# Side-chain chemistry of a minibinder against a blue copper domain protein

A binding site that mixes hydrophobic and charged side chains poses a problem of balance. A binder must shield the nonpolar surface from water without leaving the neighbouring charges and hydrogen-bonding groups buried and unpaired. The site considered here, on a blue (type 1) copper domain-containing protein from Egicoccus halophilus, is of this kind: its strands expose valine, isoleucine and threonine, with arginines and glutamates around them.

Target sequence: MLVVLGILAAGTAGCSGTGATDAHVMMSGELRFEPTTMEIPAGGTVTWRNDGQRPHTVTAIDRERDATGAFDSGEIIGTGTFSHTFDTPGTYVYHCEFHGRSEMVGIIEVTP

Starting minibinder, 66 residues: MFNLEKFMKSKKFKKKIKRMEENPDDAFQVFLEFYDDMKAQGASREDQKRFNDAFHKKYKKVKKKQ

The predicted pose of the binder on its target:
């Protein structure tokens, strides 16, 4: 039940009752994903929301920064959003394709 | 038990930060190495969040010195 309060705070995942996990990540003018890392159970959904200052992507990559194809939002402009449901446990690294020289990277840990 | 303050004062930590300071394009790899190290040492979600915020601030300072 502690996770119910997380809807009021960024980076908190989880819910009670009938639904699966619904977590949120902000893409900010600071050129970062907030929260940068998070952990969700398999079957959970993450929604990325742009703050409107700069275009971004949410692009799954390997540790050498090559796209894996696991997910890719394409360009998110304005206050657009992108959602992805993670069914398979694992560590998912992603970045913004537009900010390749920045540390605009994120990690989703999906637990069994 | 993982101790974030001790981790961030370690010789290993300072060496990796220096690597990023000398070549900011390494920030991605440096972040992943820190993430893996902290996870292997049992860092809590709260420790990881605190580290992520500190790392971002450090990177921004490095970018300003370019």
């Amino acid at each position: 039940m502690l996770v119910v309060l997380g809807i009021l705070a960024a980076g908190t995942a989880g819910c009670s009752g009938t639904g699966a996990t619904d977590a949120h990540v902000m893409m900010s003018g600071e050129l970062r994903f907030e929260p940068t890392t998070m952990e969700i159970p398999a079957g959970g959904t993450v929604t990325w929301r742009n703050d409107g200052q700069r275009p971004h992507t949410v692009t799954a990559i390997d540790r050498e920064r090559d796209a894996t194809g696991a997910f890719d939002s394409g360009e998110i402009i304005g206050t657009g959003t992108f959602s992805h449901t993670f069914d398979t446990p694992g560590t998912y690294v992603y970045h913004c394709e537009f900010h390749g020289r920045s540390e605009m990277v994120g990690i989703i840990e999906v637990t069994p | 038990m993982f101790n974030l303050e001790k981790f961030m004062k370690s010789k290993k930590f300072k060496k990796k930060i220096k690597r990023m300071e000398e070549n900011p394009d390494d920030a991605f790899q440096v972040f992943l190495e820190f993430y893996d190290d902290m996870k292997a040492q049992g860092a809590s979600r709260e420790d990881q969040k605190r580290f992520n915020d500190a790392f971002h601030k450090k990177y921004k300072k490095v970018k300003k010195k370019q």

All structures and outcomes described here are computed predictions, and none has been measured.

The binder meets the target through helices 3 and 4. On helix 3, F28, F31 and Y35 cover the target's hydrophobic strand residues, while D25, D36 and K39 form salt bridges with target R101, R63 and E109, respectively. Helix 4 makes more polar contacts, reaching from target E39 to the loop residue E103. Each design is made from, and compared with, the best one so far, called the reference, which is initially the starting minibinder.

## Design 1: R45N

The mutation R45N, in binder helix 4, has an essentially neutral predicted effect. The arginine forms a salt bridge with target E39, which the shorter asparagine hardly reaches. This charge pair seems to contribute little, perhaps because water solvates both partners well. The reference is unchanged.

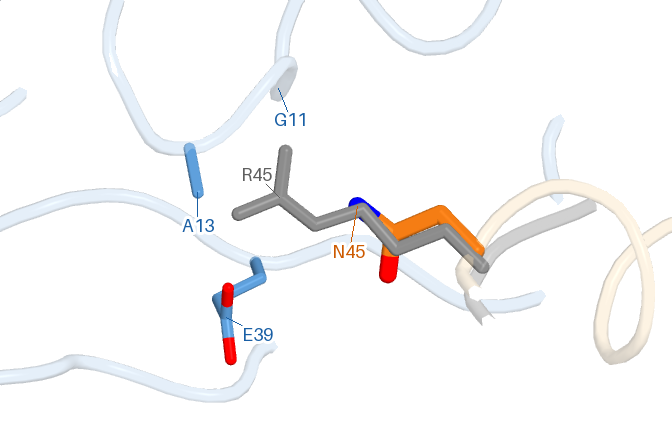
R45N is shown with the old side chain in gray, the new one in orange, and target G11, A13 and E39 in blue. Only one of the repeated predictions is pictured each time, with dashes for its possible hydrogen bonds; the discussion ignores those that don't recur across predictions.

## Design 2: F28M, Y35S, Y59F and Q66L

When F28M, Y35S, Y59F and Q66L are combined, the predicted effect is strongly negative. Binder F28 lies against target I61, R63, R65, V93 and V105, and methionine gives up R63 and V93. Binder S35 only grazes target T37 and I107 and lacks the tyrosine's hydrogen bond to E109. Binder F59 keeps its packing but cannot bond to the backbone of target R101, while loop position 66 has no lasting contact in either form. A new bond from binder D25 to target R65 evidently does not offset these losses, whose separate costs are unknown.

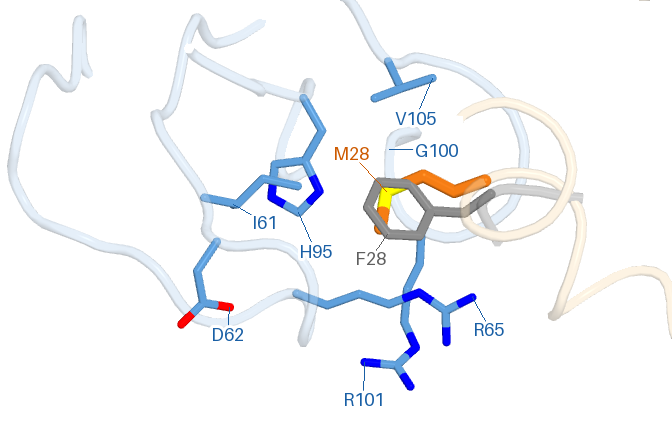
F28M is shown among target residues including I61, R65 and V105.

## Design 3: L32F

For L32F, in helix 3, the predicted effect is negative. The leucine rests on target R63, and phenylalanine extends to V93 and I107 as well. However, binder F28 loses its own contact with target V93. The added ring probably competes with its neighbour one turn away, so a residue can gain contacts at the expense of the whole design.

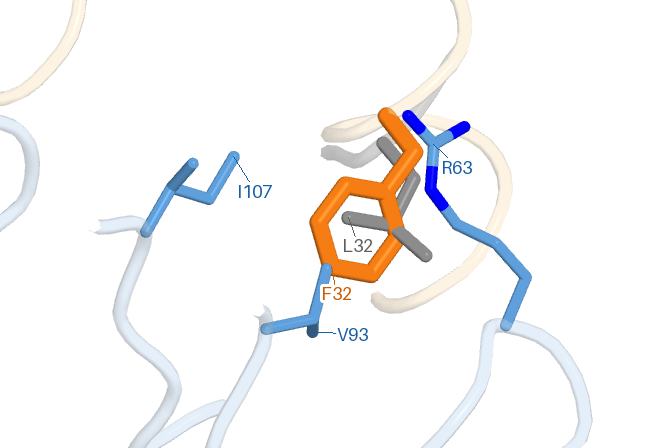
L32F is shown beside target R63, V93 and I107.

## Design 4: F28D and L32Q

Pairing F28D with L32Q gives a large negative predicted effect. Both original side chains lie against target R63, and F28 also covers the hydrophobic patch beside it. The variant cannot be placed reliably, so its contacts are unknown. Although aspartate might appear suited to the nearby arginines, polar groups are plausibly a poor cover for valine and isoleucine.

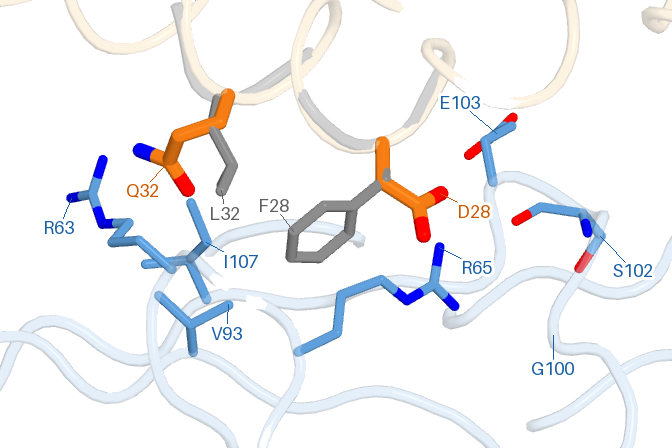
F28D and L32Q are laid onto the reference pose near target R63, R65, V93 and I107.

## Design 5: N52R

N52R alone has a strongly negative predicted effect. In helix 4, the asparagine sits against target T36 and hydrogen-bonds to T37. Arginine retains the first contact and bonds instead to the backbone of target E103, but it brings its charge close to target R32. Repulsion and the lost T37 bond are both likely contributors.

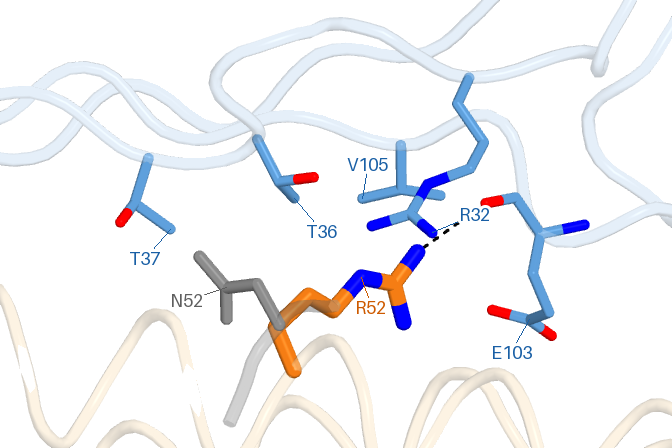
N52R is shown with target R32, T36, T37 and E103.

## Design 6: Y35L

With Y35L, the predicted effect is negative by a wide margin. The helix 3 tyrosine lays its ring on target T37 and I107 and offers its hydroxyl to E109. No dependable binding mode emerges with leucine, which suggests that hydrophobicity alone cannot replace tyrosine's reach and polar tip.

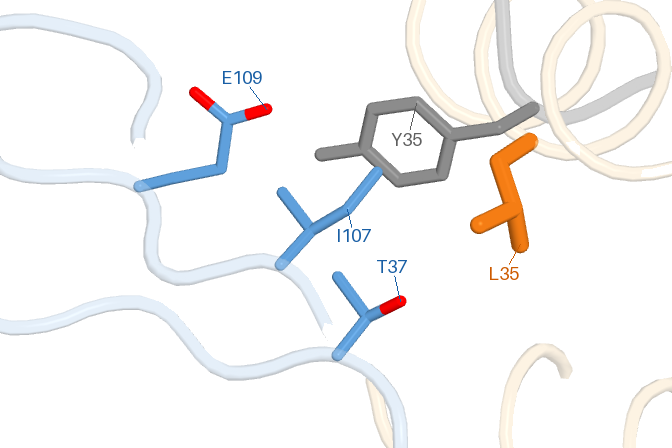
Y35L is shown next to target T37, I107 and E109.

## Design 7: L32V, K39S, R45H and H56M

The joint predicted effect of L32V, K39S, R45H and H56M is strongly negative. In the reference, these binder residues supply packing against target R63, salt bridges to E109 and E39, and a hydrogen bond to E103. The variant's placement is uncertain, and the decline cannot be assigned to any single mutation.

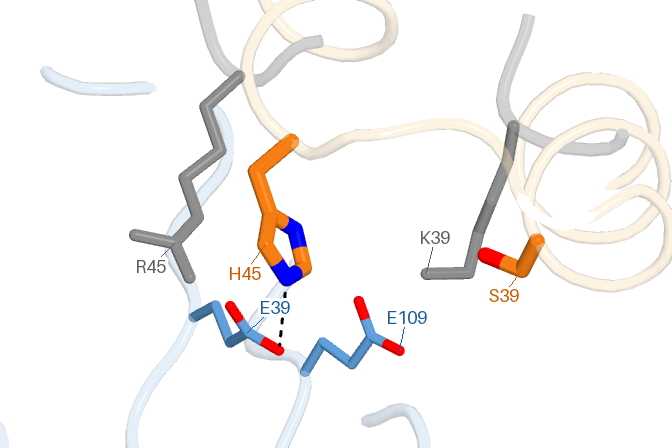
R45H and K39S are shown with target E39 and E109.

## Design 8: F28R, F31R, Y59F and K60A

F28R, F31R, Y59F and K60A together produce a large negative predicted effect. Both original phenylalanines cover target V105, binder Y59 bonds to the backbone of target R101, and binder K60 only brushes target E30. The new contacts cannot be established. Placing two arginines over a hydrophobic patch already bordered by arginines is a plausible cause, though it is not isolated here.

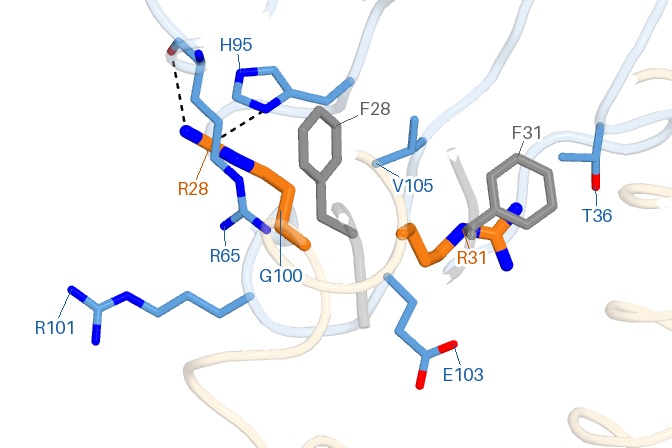
F28R and F31R are shown near target T36, R65, R101 and V105.

## Design 9: K60G

The predicted effect of K60G, in helix 4, is strongly negative. The lysine scarcely meets target E30 and glycine makes no persistent contact, so direct interactions do not explain the result. Nearby, binder D53 loses its salt bridge to target R32 and binder Y59 leaves target S102, while binder H56 and K63 pick up those respective partners. Glycine's low helix propensity may loosen this segment.

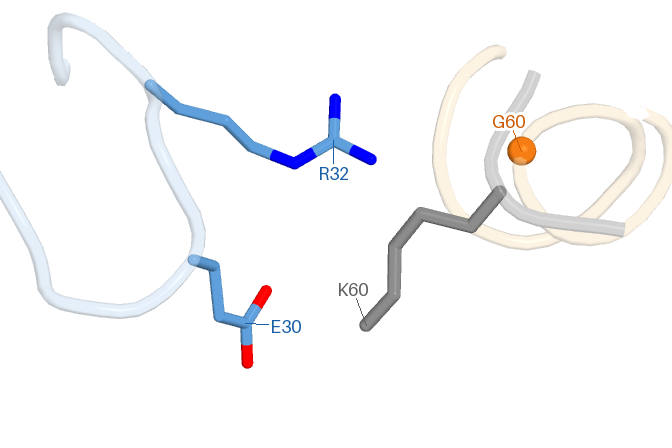
K60G is shown with target E30 and R32.

## Design 10: F31V and N52R

Combining F31V with N52R has a strongly negative predicted effect. Binder F31 normally covers target T36 and V105, and binder N52 bonds to target T37, but the variant has no trustworthy pose. Because N52R is already very unfavorable alone, this design says little about valine at position 31.

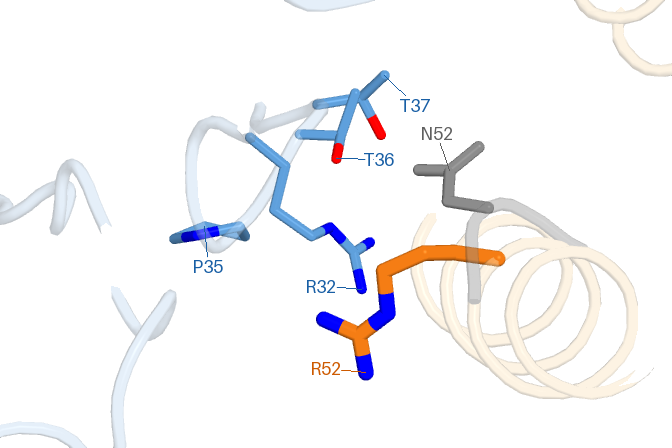
N52R is laid onto the reference pose beside target R32, P35, T36 and T37.

## Design 11: L32D, Q48K, N52L and H56Q

For L32D, Q48K, N52L and H56Q, the predicted effect is large and negative. Aspartate replaces the leucine lying on target R63, lysine replaces a glutamine that skims T37, and glutamine replaces the histidine contacting R32 and E103. Binder L52 has no side-chain group able to bond to target T37. Without a reliable model of the complex, these changes cannot be weighed separately, and the starting minibinder remains the reference.

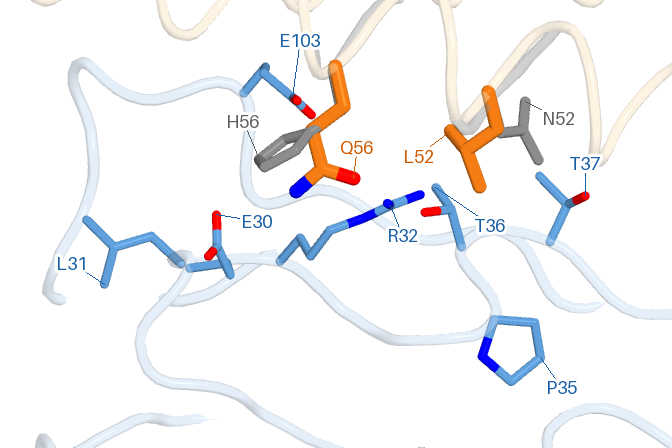
N52L and H56Q are laid onto the reference pose near target R32, T36, T37 and E103.

## Design 12: H56F

H56F, in helix 4, has a positive predicted effect. Histidine lies against target R32 and hydrogen-bonds to E103, whereas phenylalanine rests on R32 and T36. Binder A27 gains contact with target E103, and binder D53 loses its salt bridge to target R32. A nonpolar ring against the carbon-rich parts of arginine and threonine appears to outweigh the polar interactions surrendered. H56F is carried forward in the new reference.

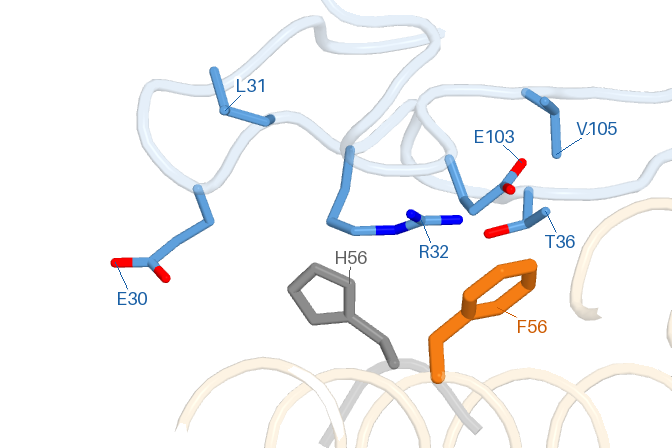
H56F is shown among target R32, T36, E103 and V105.

## Design 13: K49N

With K49N, the predicted effect is roughly neutral. This helix 4 position exchanges a salt bridge to target E34 for hydrogen bonds to the backbone of T36 and T37, with packing against T37. Binder Y35 gains target T91, while binder F31 and K39 lose packing against target T37 and E109, respectively. Gains and losses seem to cancel, and the reference stays as it is.

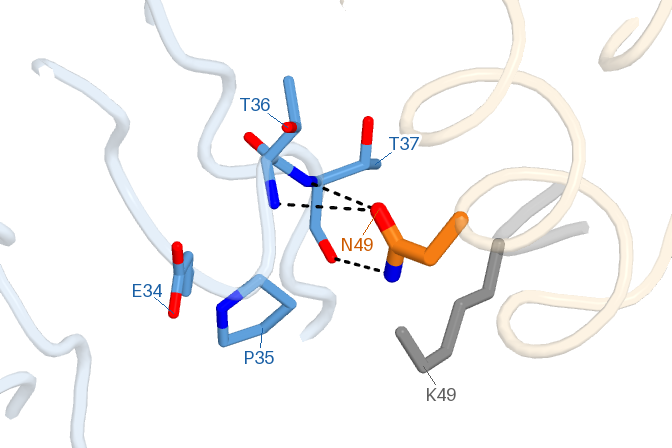
K49N is shown alongside target E34, P35, T36 and T37.

## Design 14: Y59G

Y59G brings a strongly negative predicted effect. The tyrosine bonds to the backbone of target R101 and lies across S102 and E103, and glycine preserves none of this. Binder F56 gains contact with target E103, but binder F31 leaves target T37 and binder K60 loses a salt bridge to target E30. Both the missing side chain and a less stable helix 4 may matter.

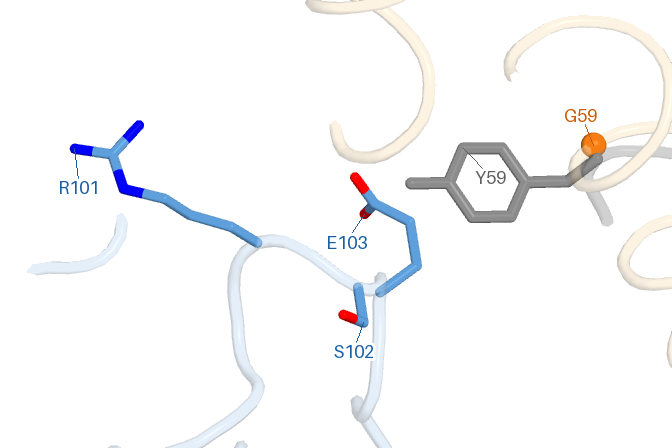
Y59G is shown with target R101, S102 and E103.

## Design 15: F28W and R45K

The predicted effect of F28W with R45K is strongly negative. Tryptophan contacts the target loop at R63, E64 and R65, abandoning I61, V93 and V105, and binder Q29 loses its bond to the backbone of target R63. Binder K45 forms a salt bridge with target E39, which R45 hardly reaches in this reference. The larger ring probably fits the hydrophobic patch poorly, although the two mutations are not tested apart.

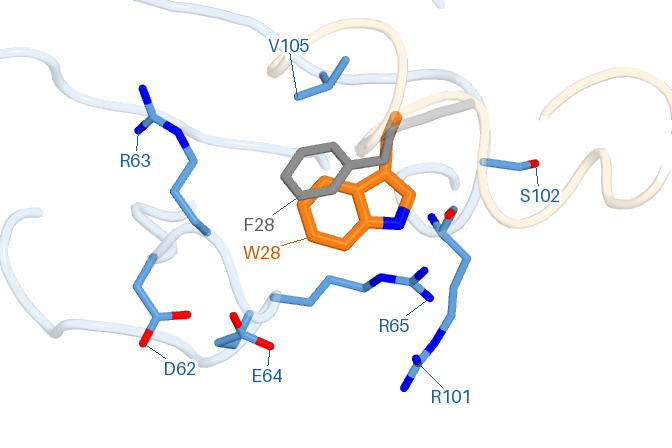
F28W is shown with target R63, E64, R65 and V105.

## Design 16: F28L, Y35F, N52H and F56H

Introducing F28L, Y35F, N52H and F56H has a large negative predicted effect. Binder L28 retains only target R65 and V105. Binder F35 and H52 still pack but lack the hydrogen bonds to target E109 and T37, respectively. F56H reverses the earlier favorable mutation, and the salt bridge from binder D53 to target R32 returns. Several losses probably add up.

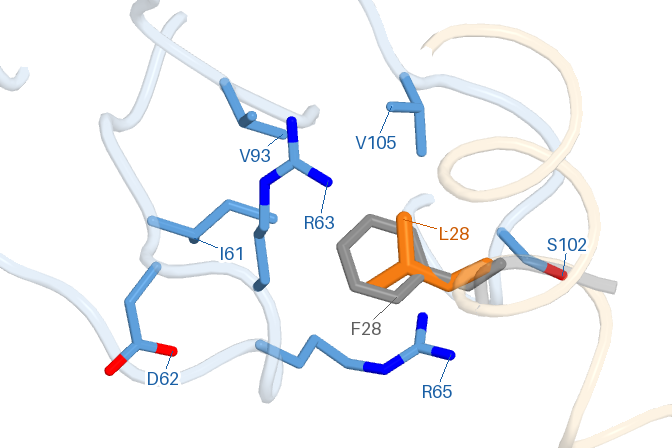
F28L is shown among target I61, R63, R65, V93 and V105.

## Design 17: R45I and K49N

When R45I accompanies K49N, the predicted effect is positive. Isoleucine settles against target T37 and E39, where arginine makes only a marginal contact with E39. Binder N49 again trades the salt bridge to target E34 for bonds to the backbone of T36 and T37. Since K49N alone is neutral on the same reference, isoleucine packing probably makes the difference, though it may depend on the asparagine. Both mutations join H56F in the reference.

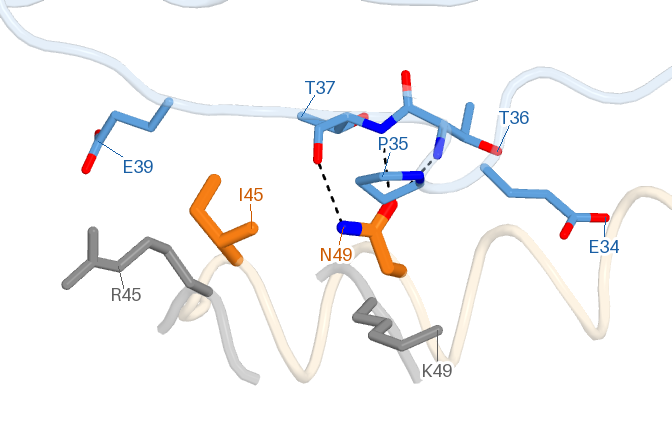
K49N and R45I are shown with target E34, T36, T37 and E39.

## Design 18: F31W, Q48I, K60D and K64A

F31W, Q48I, K60D and K64A have a positive predicted effect as a group. Tryptophan keeps the phenylalanine's contacts with target T36, V105 and I107 and adds G106, where the absence of a side chain may leave room for a broad ring. Binder I48 packs against target T37, which glutamine only skims. Binder D60 replaces a bond to the backbone of target E30 with a salt bridge to R32, and position 64 has no sustained contact before or after. No mutation can be credited individually, and all four enter the reference.

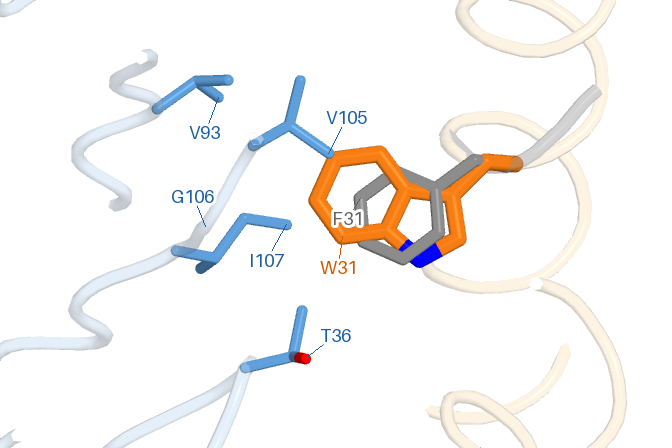
F31W is shown against target T36, V105, G106 and I107.

## Design 19: F28Q, D36S, N49H and N52L

For F28Q, D36S, N49H and N52L, the predicted effect is strongly negative. The mutations remove the ring covering target I61, V93 and V105, the aspartate paired with target R63, and both asparagines bonded to the target's T36–T37 segment. The variant cannot be positioned with confidence, so their individual costs are unresolved. The reference is retained.

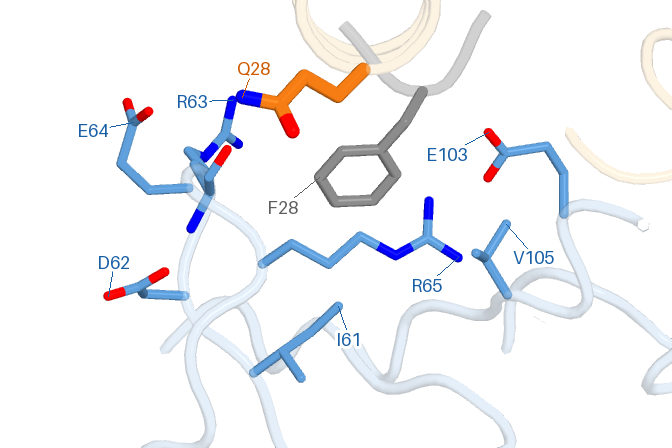
F28Q is laid onto the reference pose near target I61, R63, R65 and V105.

## The resulting binder

Design 18 is the best overall, and its predicted improvement over the start is large. It carries F31W, R45I, Q48I, K49N, H56F, K60D and K64A, and its interface is modelled with confidence.

Final sequence: MFNLEKFMKSKKFKKKIKRMEENPDDAFQVWLEFYDDMKAQGASIEDINRFNDAFFKKYDKVKAKQ

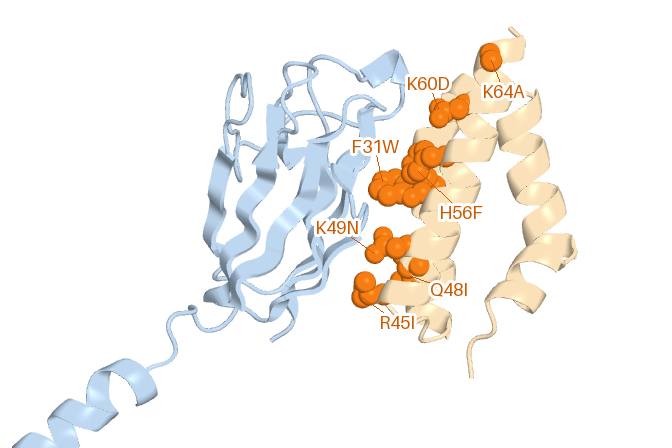
The whole final complex is shown with the target in pale blue, the binder in pale orange, and side chains that differ from the start as orange spheres.

## What the predictions favor at this site

On binder helix 3, the predictions favor aromatic side chains matched in size to the target's hydrophobic patch. Phenylalanine at 28 covers target I61, V93 and V105, and every design replacing it fares much worse, although each also carries other mutations. Position 31 accommodates phenylalanine or tryptophan over target V105 and I107. Tyrosine at 35 combines packing with a bond to target E109, while leucine at 32 appears to leave F28 the room it needs.

On helix 4, they favor phenylalanine at 56 against target R32 and tyrosine at 59 across target R101 to E103. Along the target's T36–E39 segment, the preferred combination is compact hydrogen-bonding asparagines at binder 49 and 52 beside isoleucines at 45 and 48. Binder D36, K39 and D60 complement target R63, E109 and R32, though none is tested alone and other salt bridges prove dispensable.

The predictions disfavor polar or charged groups over the hydrophobic patch, extra bulk at binder 28 or 32, arginine at binder 52 near target R32, and glycine at 59 or 60 in helix 4.